# Tuning an antibody against an Actinomadura anti-sigma factor

The target is an anti-sigma regulatory factor from Actinomadura, annotated as a Ser/Thr protein kinase. The sequence used here may cover just one domain of it.

Target sequence: MYEIHNDERFPHYRKLLLALEQTRPDRAAVLTRHVLAELNLPYEVAQRAEQFAYELLLNAYQHTTGVDLASVGDGPLPRHVRLEVGTVDLPDRTYVRVAVYDQGDPRDFQWSSARRGLTFIRGYAPHYGCEAASPYGKVVWAQI

The binder was an antibody Fv, made of paired heavy-chain and light-chain variable domains.

Starting design: VH: EVQLQESGPSLVKPSQTLSLTCSVTGDSVTSDDWSWIRKFPGNKLEYMGYIDLGGDTEYHPSLKSRISITRDTSKNQYYLQLNSVTTEDTATYYCASFLIIVWGAGTTVTVSS VL: DIVLTQSPATLSVTPGDSVSLSCRASQSIRYFLHWYQQKSHESPRLLIKYEKTLESGIPSRFSGSGSGTDFTLSINSVETEDFGMYFCQQDDSDPLTFGGGTKLEIK

Predicted structure:
């Protein structure tokens, strides 16, 4: 089961802190940790958001684009995989939001147990989802 | 809130098939992954396997030749079938949600002639 | 299979003592380690998920630490309700496995 959120539902409640394209998951995780360090978050929240960024981006590269990150080395990554990290103010509190956009079909996406990073997100994140992204493609996201 | 209830026989003869049912309330059986876990005499826990959101299963290698986990969406239940049981299969059997957060009460199954 | 080795097998303490329970994995499981408590006549209860995250409703005297292969469950000031079995469990790799357990008992 996954929870679908309309990103446009709370546009004025959102602050974008980091947007990355063509970036390896391990580098993206480091950058996520750095931008979140300025927010005076509980250490565990920042650490888990960093892990979300790594796992969501890894899933997009390996399972949507089919890129083998080990064999690419320093070579170019697909242009249409984008990580966004920010905050979302919901009625109960402010969440850190980690979202990855790619050109995959949201109907083909599964929160499968065979993908341990996705199961981590399912088990930890109070809110997460996968939905269509305009004009085409999908966004997979988690909030903590 | 999700609740799990095991049902099935408490006594099974060697070489027979053990069949257990887990009834799920408070959630759809298709909304999560569902597990079977057993506890042997002596407090050893064994993760037997699971059925995931897509209906795919994963089993402990030592059980793979004789275990089956299935589900029935119309009854909101999932099932354990363990073939060719021996006295070594005597245990308390639990159904559990994925991440093993919610556990059933457990049902003790004795395999004896 | 990933073997989880818990030590000690039994830990006898007086209420108010602080204790640490060890779980060691046969290979790195990163942060994919969970802790369960099982009291007599009850089903297991999740205490800590993903090495250190306290499950909702679990008292703050419980905490988890470690990573990779060495993990610790700590109980600060044991209460009489805490006696029972404690298990670690990993879901990094199939098959999912449990440790052999630590019995926490009154001295």
């Amino acid at each position: 089961m996954y929870e679908i959120h309309n990103d446009e539902r709370f546009p004025h409640y959102r602050k974008l802190l980091l947007a990355l394209e063509q970036t390896r998951p391990d580098r993206a995780a480091v950058l996520t940790r750095h931008v979140l360090a300025e927010l005076n978050l509980p250490y565990e929240v920042a650490q888990r958001a960093e892990q979300f960024a790594y796992e969501l981006l890894l899933n997009a590269y390996q399972h949507t684009t089919g890129v083998d990150l080990a064999s690419v080395g320093d070579g170019p990554l697909p242009r249409h995989v984008r990580l966004e990290v920010g905050t979302v103010d919901l009625p109960d509190r402010t969440y850190v939001r980690v979202a990855v956009y790619d050109q995959g079909d949201p109907r083909d996406f599964q929160w499968s147990s065979a993908r341990r990073g996705l199961t981590f997100i399912r088990g930890y994140a109070p809110h997460y989802g996968c939905e269509a992204a305009s004009p085409y493609g999908k966004v997979v996201w988690a909030q903590i | 809130e999700v609740q799990l209830q095991e049902s099935g026989p408490s006594l099974v003869k060697p070489s027979q098939t053990l069949s257990l049912t887990c009834s799920v309330t408070g959630d759809s059986v298709t909304s999560d992954d569902w597990s079977w876990i057993r506890k042997f005499p002596g407090n050893k826990l064994e993760y037997m396997g699971y059925i995931d959101l897509g209906g795919d299963t994963e089993y402990h290698p030592s059980l793979k030749s004789r275990i089956s986990i299935t589900r029935d969406t119309s009854k909101n239940q999932y099932y354990l079938q363990l073939n060719s049981v021996t006295t070594e299969d005597t245990a308390t059997y639990y159904c559990a949600s994925f991440l093993i957060i919610v556990w059933g009460a457990g049902t003790t199954v004795t395999v004896s002639s | 299979d990933i073997v989880l080795t818990q030590s000690p097998a039994t830990l006898s303490v007086t209420p108010g003592d602080s204790v640490s329970l060890s779980c060691r994995a046969s290979q790195s499981i990163r942060y994919f380690l969970h802790w369960y408590q099982q009291k007599s006549h009850e089903s297991p209860r999740l205490l800590i998920k993903y090495e250190k995250t306290l499950e909702s409703g679990i008292p703050s005297r419980f905490s988890g630490s470690g990573s990779g292969t060495d993990f610790t469950l700590s109980i600060n000031s044991v209460e009489t309700e805490d006696f029972g079995m404690y298990f670690c469990q990993q879901d990094d790799s199939d098959p999912l496995t449990f440790g052999g357990g630590t019995k926490l008992e009154i001295k």

The site on the target combined helical residues from R48 to L58, a loop from Q110 to A114, and a helical stretch from R116 to Y124. It offered charged groups, such as E55, R116 and R122, alongside aromatic surfaces, such as F120 and Y124.

Every structure described here is a computed model, and every binding outcome is a prediction rather than a measurement. Each variant was built on the best design so far and compared with it. Residues are numbered sequentially along each chain, not by an antibody scheme.

## Heavy-chain D33Q and light-chain R30K

Heavy-chain D33, in CDR-H1, hydrogen-bonded to target S113 and formed a salt bridge with R122. Light-chain R30, in CDR-L1, paired with target E55. The D33Q and R30K variant was predicted to be strongly affinity-reducing, so the starting design stayed. No reliable complex emerged. Glutamine gives up the negative charge and lysine changes the shape of the positive one, and either could have been responsible.

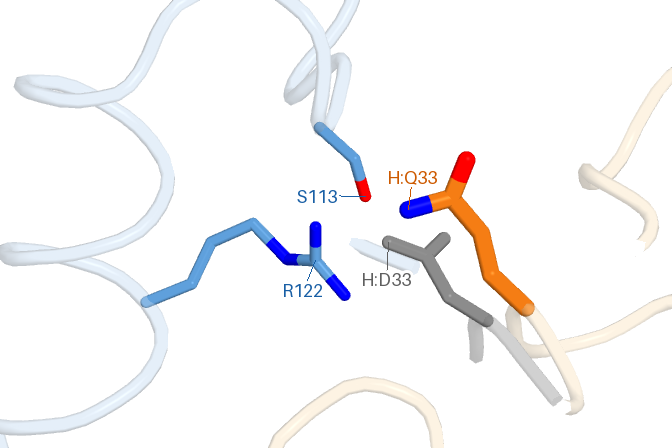
Heavy-chain D33Q overlaid on the earlier pose near target S113 and R122, with the old side chain gray, the new one orange and target residues blue. Throughout, dashed lines are the polar contacts of just the one model drawn; the text counts only contacts that most of the models share.

## Heavy-chain D33H

Heavy-chain D33, the partner of target S113 and R122, was next swapped alone for histidine. This variant was dropped, with far weaker predicted binding. Its placement on the target was uncertain. A bulkier, mostly neutral ring probably could not replace a carboxylate facing arginine.

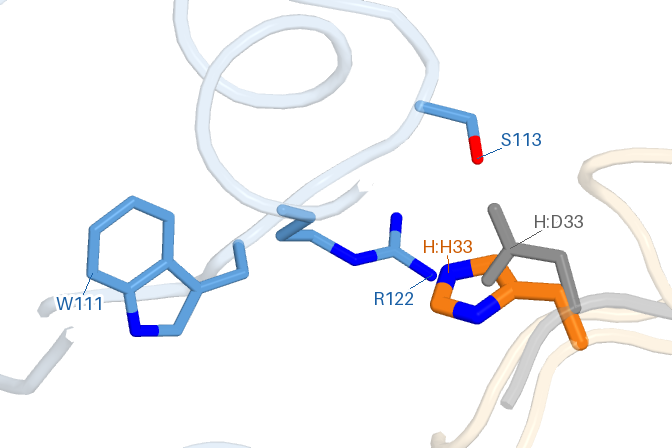
Heavy-chain D33H overlaid on the earlier pose, with target W111, S113 and R122.

## Heavy-chain G54N and light-chain T53D

Heavy-chain G54, in CDR-H2, had no steady target contact. Light-chain T53, in CDR-L2, hydrogen-bonded to target R48 and Y124 and rested against the latter. For this binder, G54N with T53D helped predicted binding, and both were carried forward.

Light-chain D53 formed a salt bridge with R48 and kept the hydrogen bond to Y124, while heavy-chain N54 only grazed target Q110 and S112. Heavy-chain L99 gained contact with target R122 as heavy-chain D32 lost its salt bridge there. The new charge pair is a plausible cause, though the swaps were not separated.

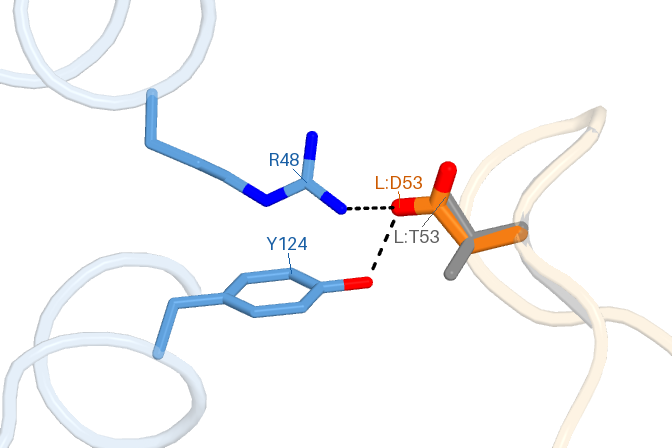
Light-chain T53D beside target R48 and Y124, with the old binder overlaid on the new pose.

## Heavy-chain D33W and Y50D

Heavy-chain D33 still engaged target S113 and R122, while heavy-chain Y50, in CDR-H2, hydrogen-bonded to target R116. In the models, D33W with Y50D made the antibody bind far worse, and the pair was discarded. There was no dependable pose to inspect. Losing the acid at position 33 may have been enough, leaving the effect of Y50D unknown.

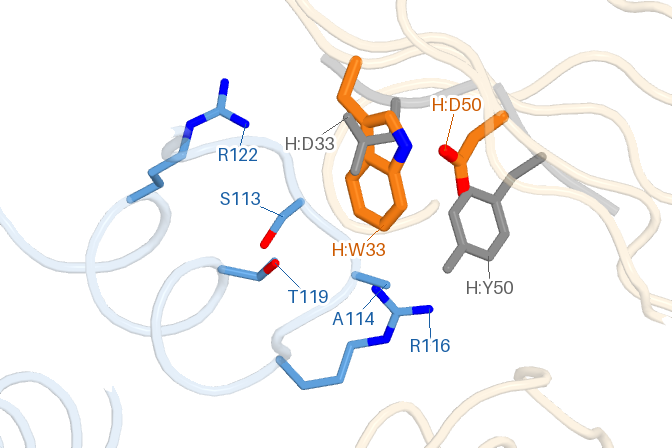
Heavy-chain D33W and Y50D with target S113, A114, R116, T119 and R122.

## Light-chain D92L

Light-chain D92, in CDR-L3, only brushed target R116. D92L was predicted to be a better binder and became the best design so far. Leucine touched R116 just as lightly, so direct contacts did not explain the gain. Removing a charge that lacked a firm partner may have helped.

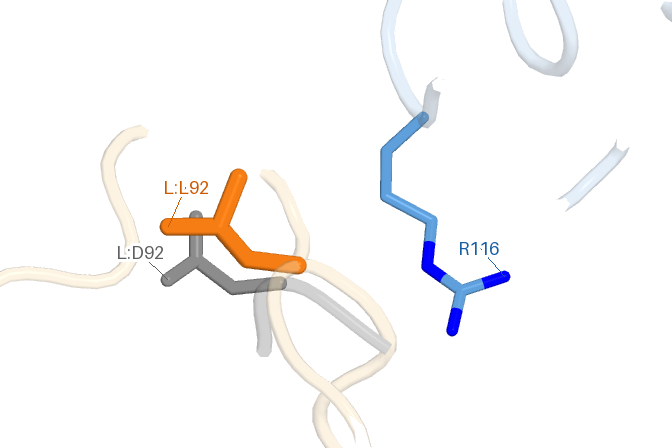
Light-chain D92L near target R116.

## Heavy-chain D33S and light-chain Y50M

Heavy-chain D33 bonded to target S113 and R122, and light-chain Y50, in CDR-L2, lay against target F120 and Y124. The prediction for D33S with Y50M was a much worse binder, and neither was kept. The complex could not be modeled with confidence. Small, large and polar replacements at heavy-chain 33 had now all accompanied steep losses, suggesting that its charge mattered. Losing the light-chain aromatic ring may have added to the damage.

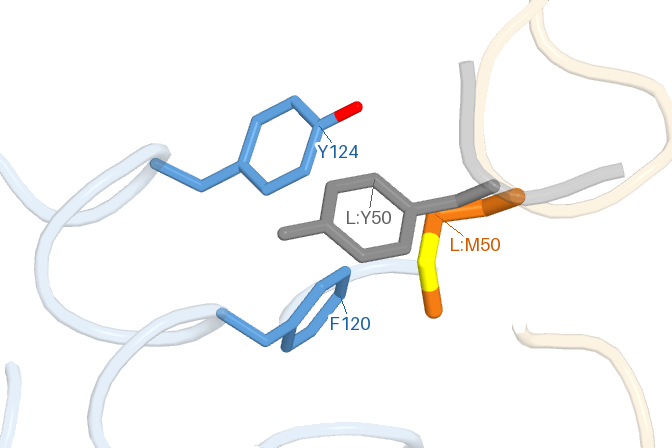
Light-chain Y50M overlaid on the earlier pose, with target F120 and Y124.

## Heavy-chain F98W and light-chain L92V

Heavy-chain F98, in CDR-H3, packed against target T119, and light-chain L92 skimmed target R116. The F98W and L92V variant was affinity-reducing in the predictions and was set aside. Both new residues kept the same partners, leaving the loss unexplained. Tryptophan may have fitted less well, or the shorter, branched valine may have altered its loop.

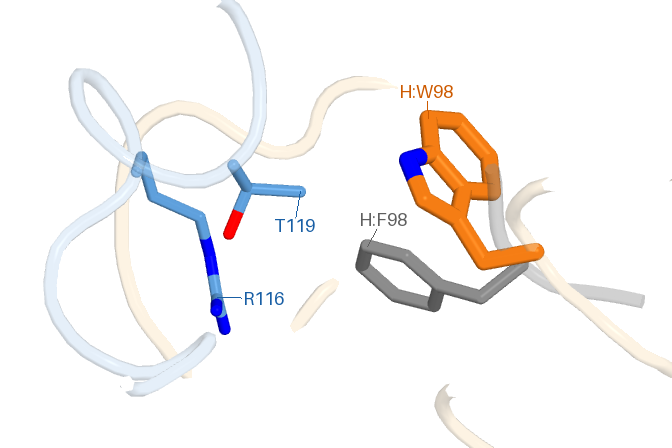
Heavy-chain F98W with target R116 and T119.

## Heavy-chain Y50V and light-chain D94F

Heavy-chain Y50 leaned on target S113 and hydrogen-bonded to R116, while light-chain D94, in CDR-L3, formed a salt bridge with that arginine. The Y50V and D94F variant was a keeper, predicted to bind better.

Heavy-chain V50 hardly reached S113, but light-chain F94 packed against target A114 and R116, and light-chain D91 took over the salt bridge. Light-chain F32 and D53 also gained packing on target G117 and Y124, respectively. Arginine can lie against an aromatic ring while pairing with an acid, and the smaller valine may have made room for this arrangement.

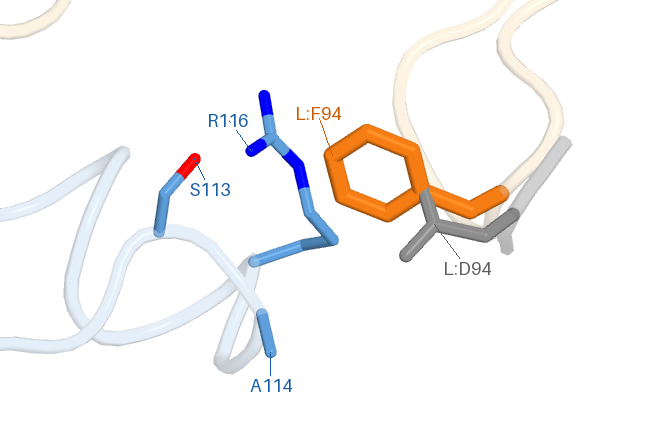
Light-chain D94F with target S113, A114 and R116.

## Heavy-chain D52E and F98G, and light-chain F94K

Heavy-chain D52 nestled against target S113 and hydrogen-bonded to its backbone. Heavy-chain F98 covered target T119, R122 and G123, and light-chain F94 covered A114 and R116. Together, D52E, F98G and F94K severely hindered predicted binding and were rejected. No trustworthy pose resulted. The swaps lengthened an acid, removed a ring and put a positive charge near R116, so blame could not be assigned.

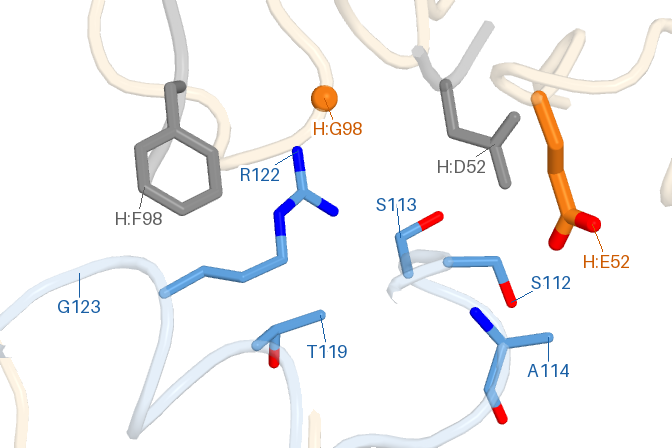
Heavy-chain D52E and F98G with target S112, S113, A114, T119, R122 and G123.

## Light-chain R30K

Light-chain R30 lay against target Y54 while forming its salt bridge with E55. On its own, R30K made the modeled antibody bind far worse, so arginine stayed. Lysine kept the salt bridge but lost the Y54 contact. Light-chain D53 also lost its packing on target Y124, although light-chain D91 gained some on R116. Charge alone seemed insufficient here, probably because arginine's flat guanidinium group also suited the tyrosine ring.

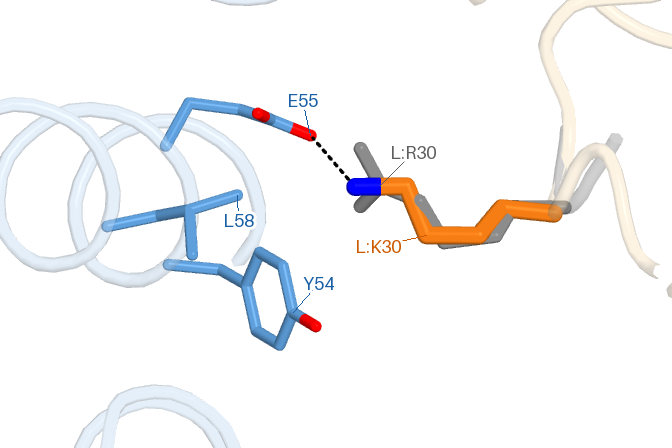
Light-chain R30K with target Y54, E55 and L58.

## Heavy-chain D32N, D56N and I100M

In the model of the best design so far, heavy-chain D32 again formed a salt bridge with target R122. Heavy-chain D56 grazed target Q110, and heavy-chain I100 had no steady partner. The D32N, D56N and I100M variant was predicted to be the better binder, and all three swaps were retained.

On the heavy chain, N56 hydrogen-bonded to Q110 and N54 settled against the same glutamine. N32 only brushed R122, and M100 made no lasting contact. An amide can both donate and accept hydrogen bonds, which may suit Q110, but no swap was tested alone.

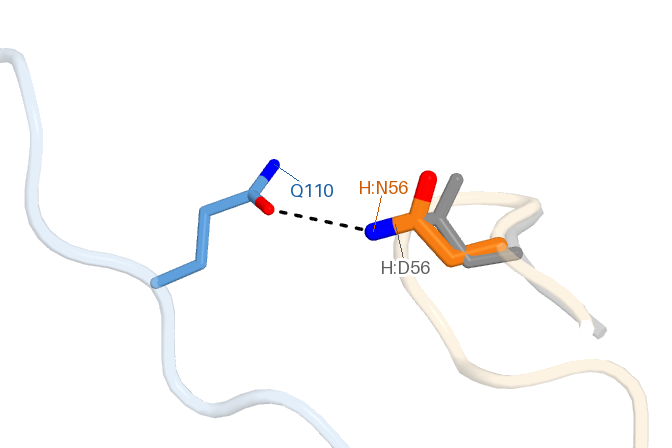
Heavy-chain D56N beside target Q110.

## Heavy-chain D52Y and N54T

Heavy-chain D52 packed against target S113, hydrogen-bonding to both its backbone and side chain, while heavy-chain N54 rested on target Q110. D52Y with N54T came out as a much worse binder in the predictions and was abandoned. Heavy-chain Y52 lay against target S112 instead, and T54 barely reached that serine. The likely cost was the lost grip on S113 and Q110, which a bulky ring did not replace.

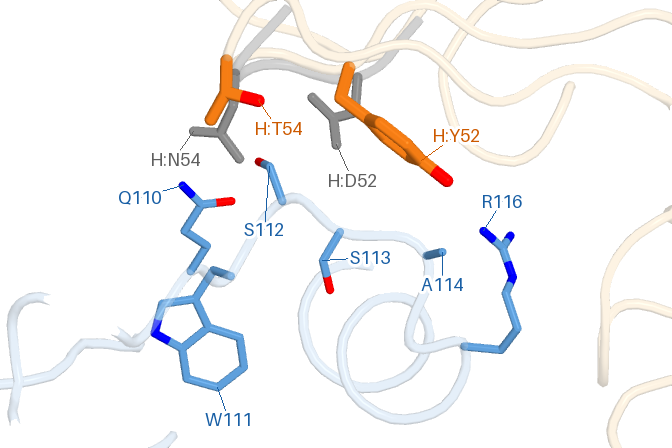
Heavy-chain D52Y and N54T with the target loop from Q110 to A114, and R116.

## Heavy-chain E58S and light-chain D53Q

Heavy-chain E58 packed against target A114. Light-chain D53 paired with target R48 and both hydrogen-bonded to and rested on Y124. The E58S and D53Q variant was computed to be affinity-reducing and was not kept. Heavy-chain S58 only skimmed target S113 and A114. Light-chain Q53 still lay against Y124 but lost that hydrogen bond, and offered R48 a hydrogen bond in place of a salt bridge. Weaker contacts on either chain could explain the loss.

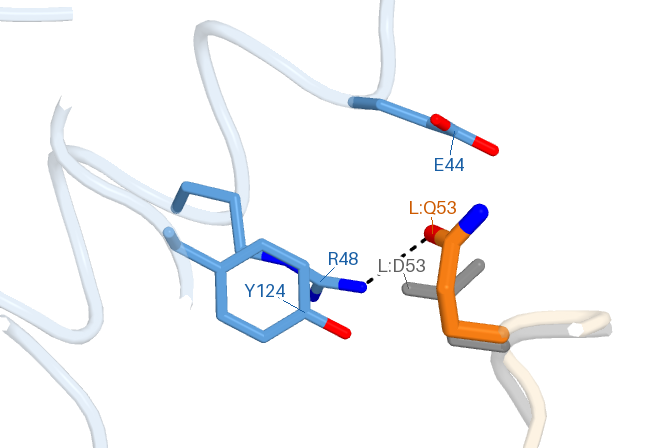
Light-chain D53Q with target E44, R48 and Y124.

## Heavy-chain L99W and light-chain Y31H

Heavy-chain L99 lightly touched target R116, T119 and G123. Light-chain Y31 packed against target Q51 and F120 and hydrogen-bonded to E55. L99W with Y31H brought no clear gain or loss in predicted binding, so the best design so far stood.

Heavy-chain W99 added packing on G123 and Y124, while light-chain H31 kept its packing but lost the E55 bond. Light-chain L96 gained contact with R116, light-chain D91 lost its backbone hydrogen bond there, and heavy-chain F98 lost contact with target R122. These changes may have canceled out.

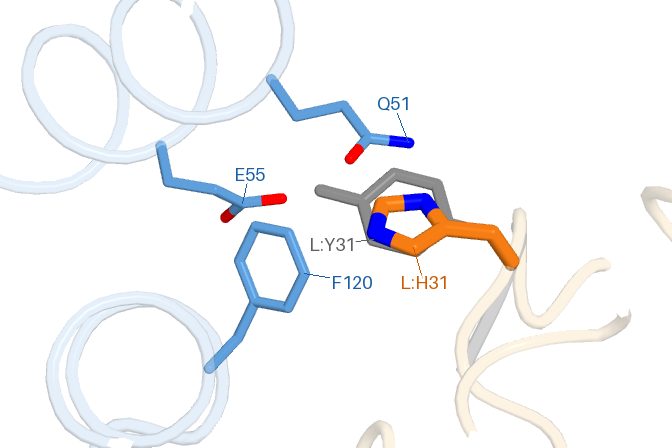
Light-chain Y31H with target Q51, E55 and F120.

## Heavy-chain F98H and light-chain D91T

Heavy-chain F98 lay across target T119, R122 and G123. Light-chain D91 held target R116 through a salt bridge and a backbone hydrogen bond. F98H with D91T greatly hindered predicted binding, and both were dropped. The variant found no convincing pose. A more polar ring may have packed poorly, and threonine could not balance the arginine's charge.

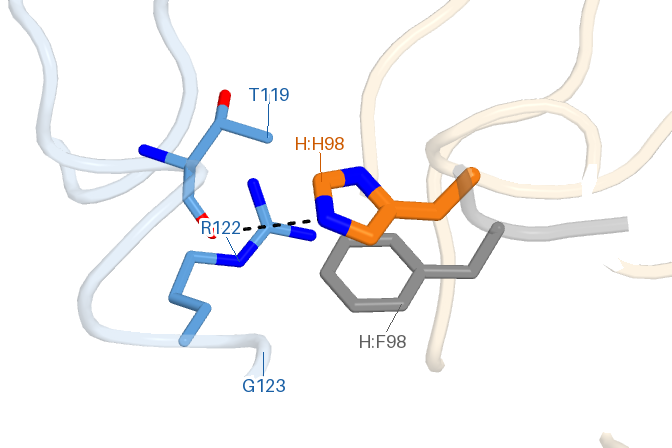
Heavy-chain F98H with target T119, R122 and G123.

## Heavy-chain N54E and light-chain F94D

Heavy-chain N54 packed against target Q110, and light-chain F94 against target A114 and R116. N54E with F94D made the design bind worse in the models, so neither was adopted.

Heavy-chain E54 only grazed target Q110 and W111. Light-chain D94 regained its salt bridge with R116, but light-chain D91 lost its own. Light-chain L96 gained packing on R116, while heavy-chain D52 and light-chain F32 lost theirs on target S113 and E55, respectively. The second acid apparently just took over from the first, at the cost of the ring's packing, though N54E may share the blame.

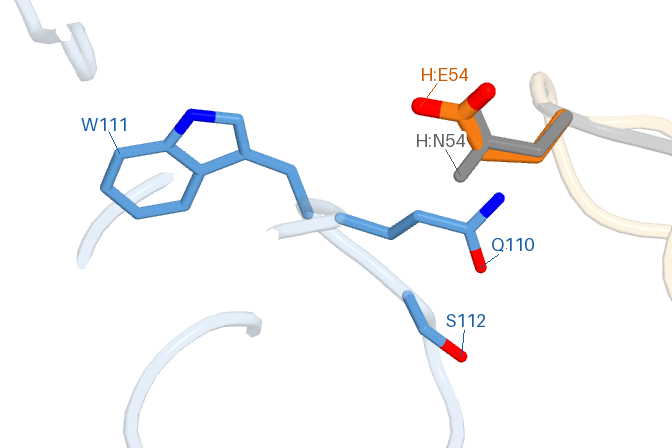
Heavy-chain N54E with target Q110, W111 and S112.

## Light-chain L92D

Light-chain L92, still only brushing target R116, was returned to aspartate. L92D was predicted to be a far poorer binder than the best design so far, and leucine stayed.

The faint R116 contact persisted. Light-chain K52 gained a hydrogen bond to target Q47, but light-chain R30 lost its packing on target Y54, and light-chain F32 lost its packing on E55 and G117. Position 92 therefore seemed to act indirectly, perhaps by helping to seat CDR-L1.

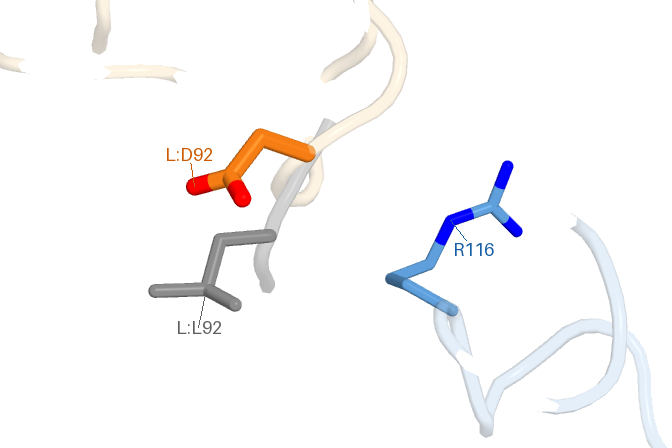
Light-chain L92D near target R116.

## The best design overall

The best design carried heavy-chain D32N, Y50V, G54N, D56N and I100M, with light-chain T53D, D92L and D94F. It was predicted to bind far better than the starting design, and its interface was modeled with confidence.

Final design: VH: EVQLQESGPSLVKPSQTLSLTCSVTGDSVTSNDWSWIRKFPGNKLEYMGVIDLNGNTEYHPSLKSRISITRDTSKNQYYLQLNSVTTEDTATYYCASFLMIVWGAGTTVTVSS VL: DIVLTQSPATLSVTPGDSVSLSCRASQSIRYFLHWYQQKSHESPRLLIKYEKDLESGIPSRFSGSGSGTDFTLSINSVETEDFGMYFCQQDLSFPLTFGGGTKLEIK

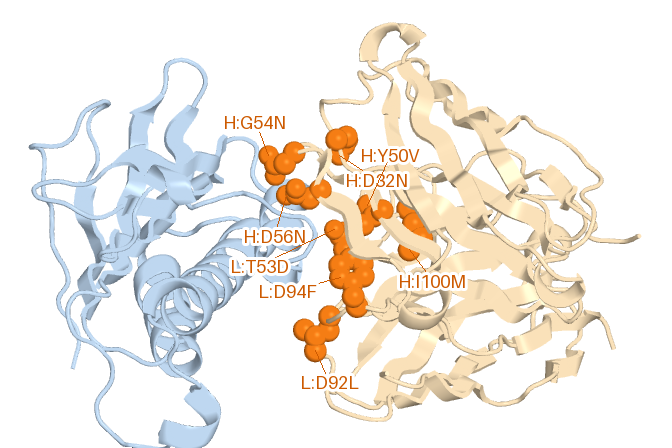
The whole final complex, with the target pale blue, the binder pale orange and side chains that differ from the start as orange spheres.

## What this target wants from a binder

The predictions favored aspartates facing the target's arginines: heavy-chain D33 at R122, light-chain D53 at R48 and light-chain D91 at R116. They also favored arginine at light-chain 30, where it met both the charge of target E55 and the ring of Y54. The evidence was firmest for heavy-chain 33 and light-chain 30, which were each changed alone.

Aromatic side chains supplied much of the modeled packing. Heavy-chain F98 covered target T119, R122 and G123, light-chain Y31, F32 and Y50 surrounded target F120, and light-chain F94 lay on target A114 and R116. Along the target loop, the favored designs used compact polar groups, with heavy-chain D52 at S113 and heavy-chain N54 and N56 at Q110. Most of these preferences came from combined swaps or contacts alone and are less certain.

The predictions argued against removing the acid at heavy-chain 33, using lysine at light-chain 30 and, more tentatively, replacing heavy-chain D52 or F98. They also disfavored extra acids around light-chain D91. Phenylalanine featured in the better designs at light-chain 94, and leucine was clearly preferred to aspartate at light-chain 92, even though it scarcely touched the target.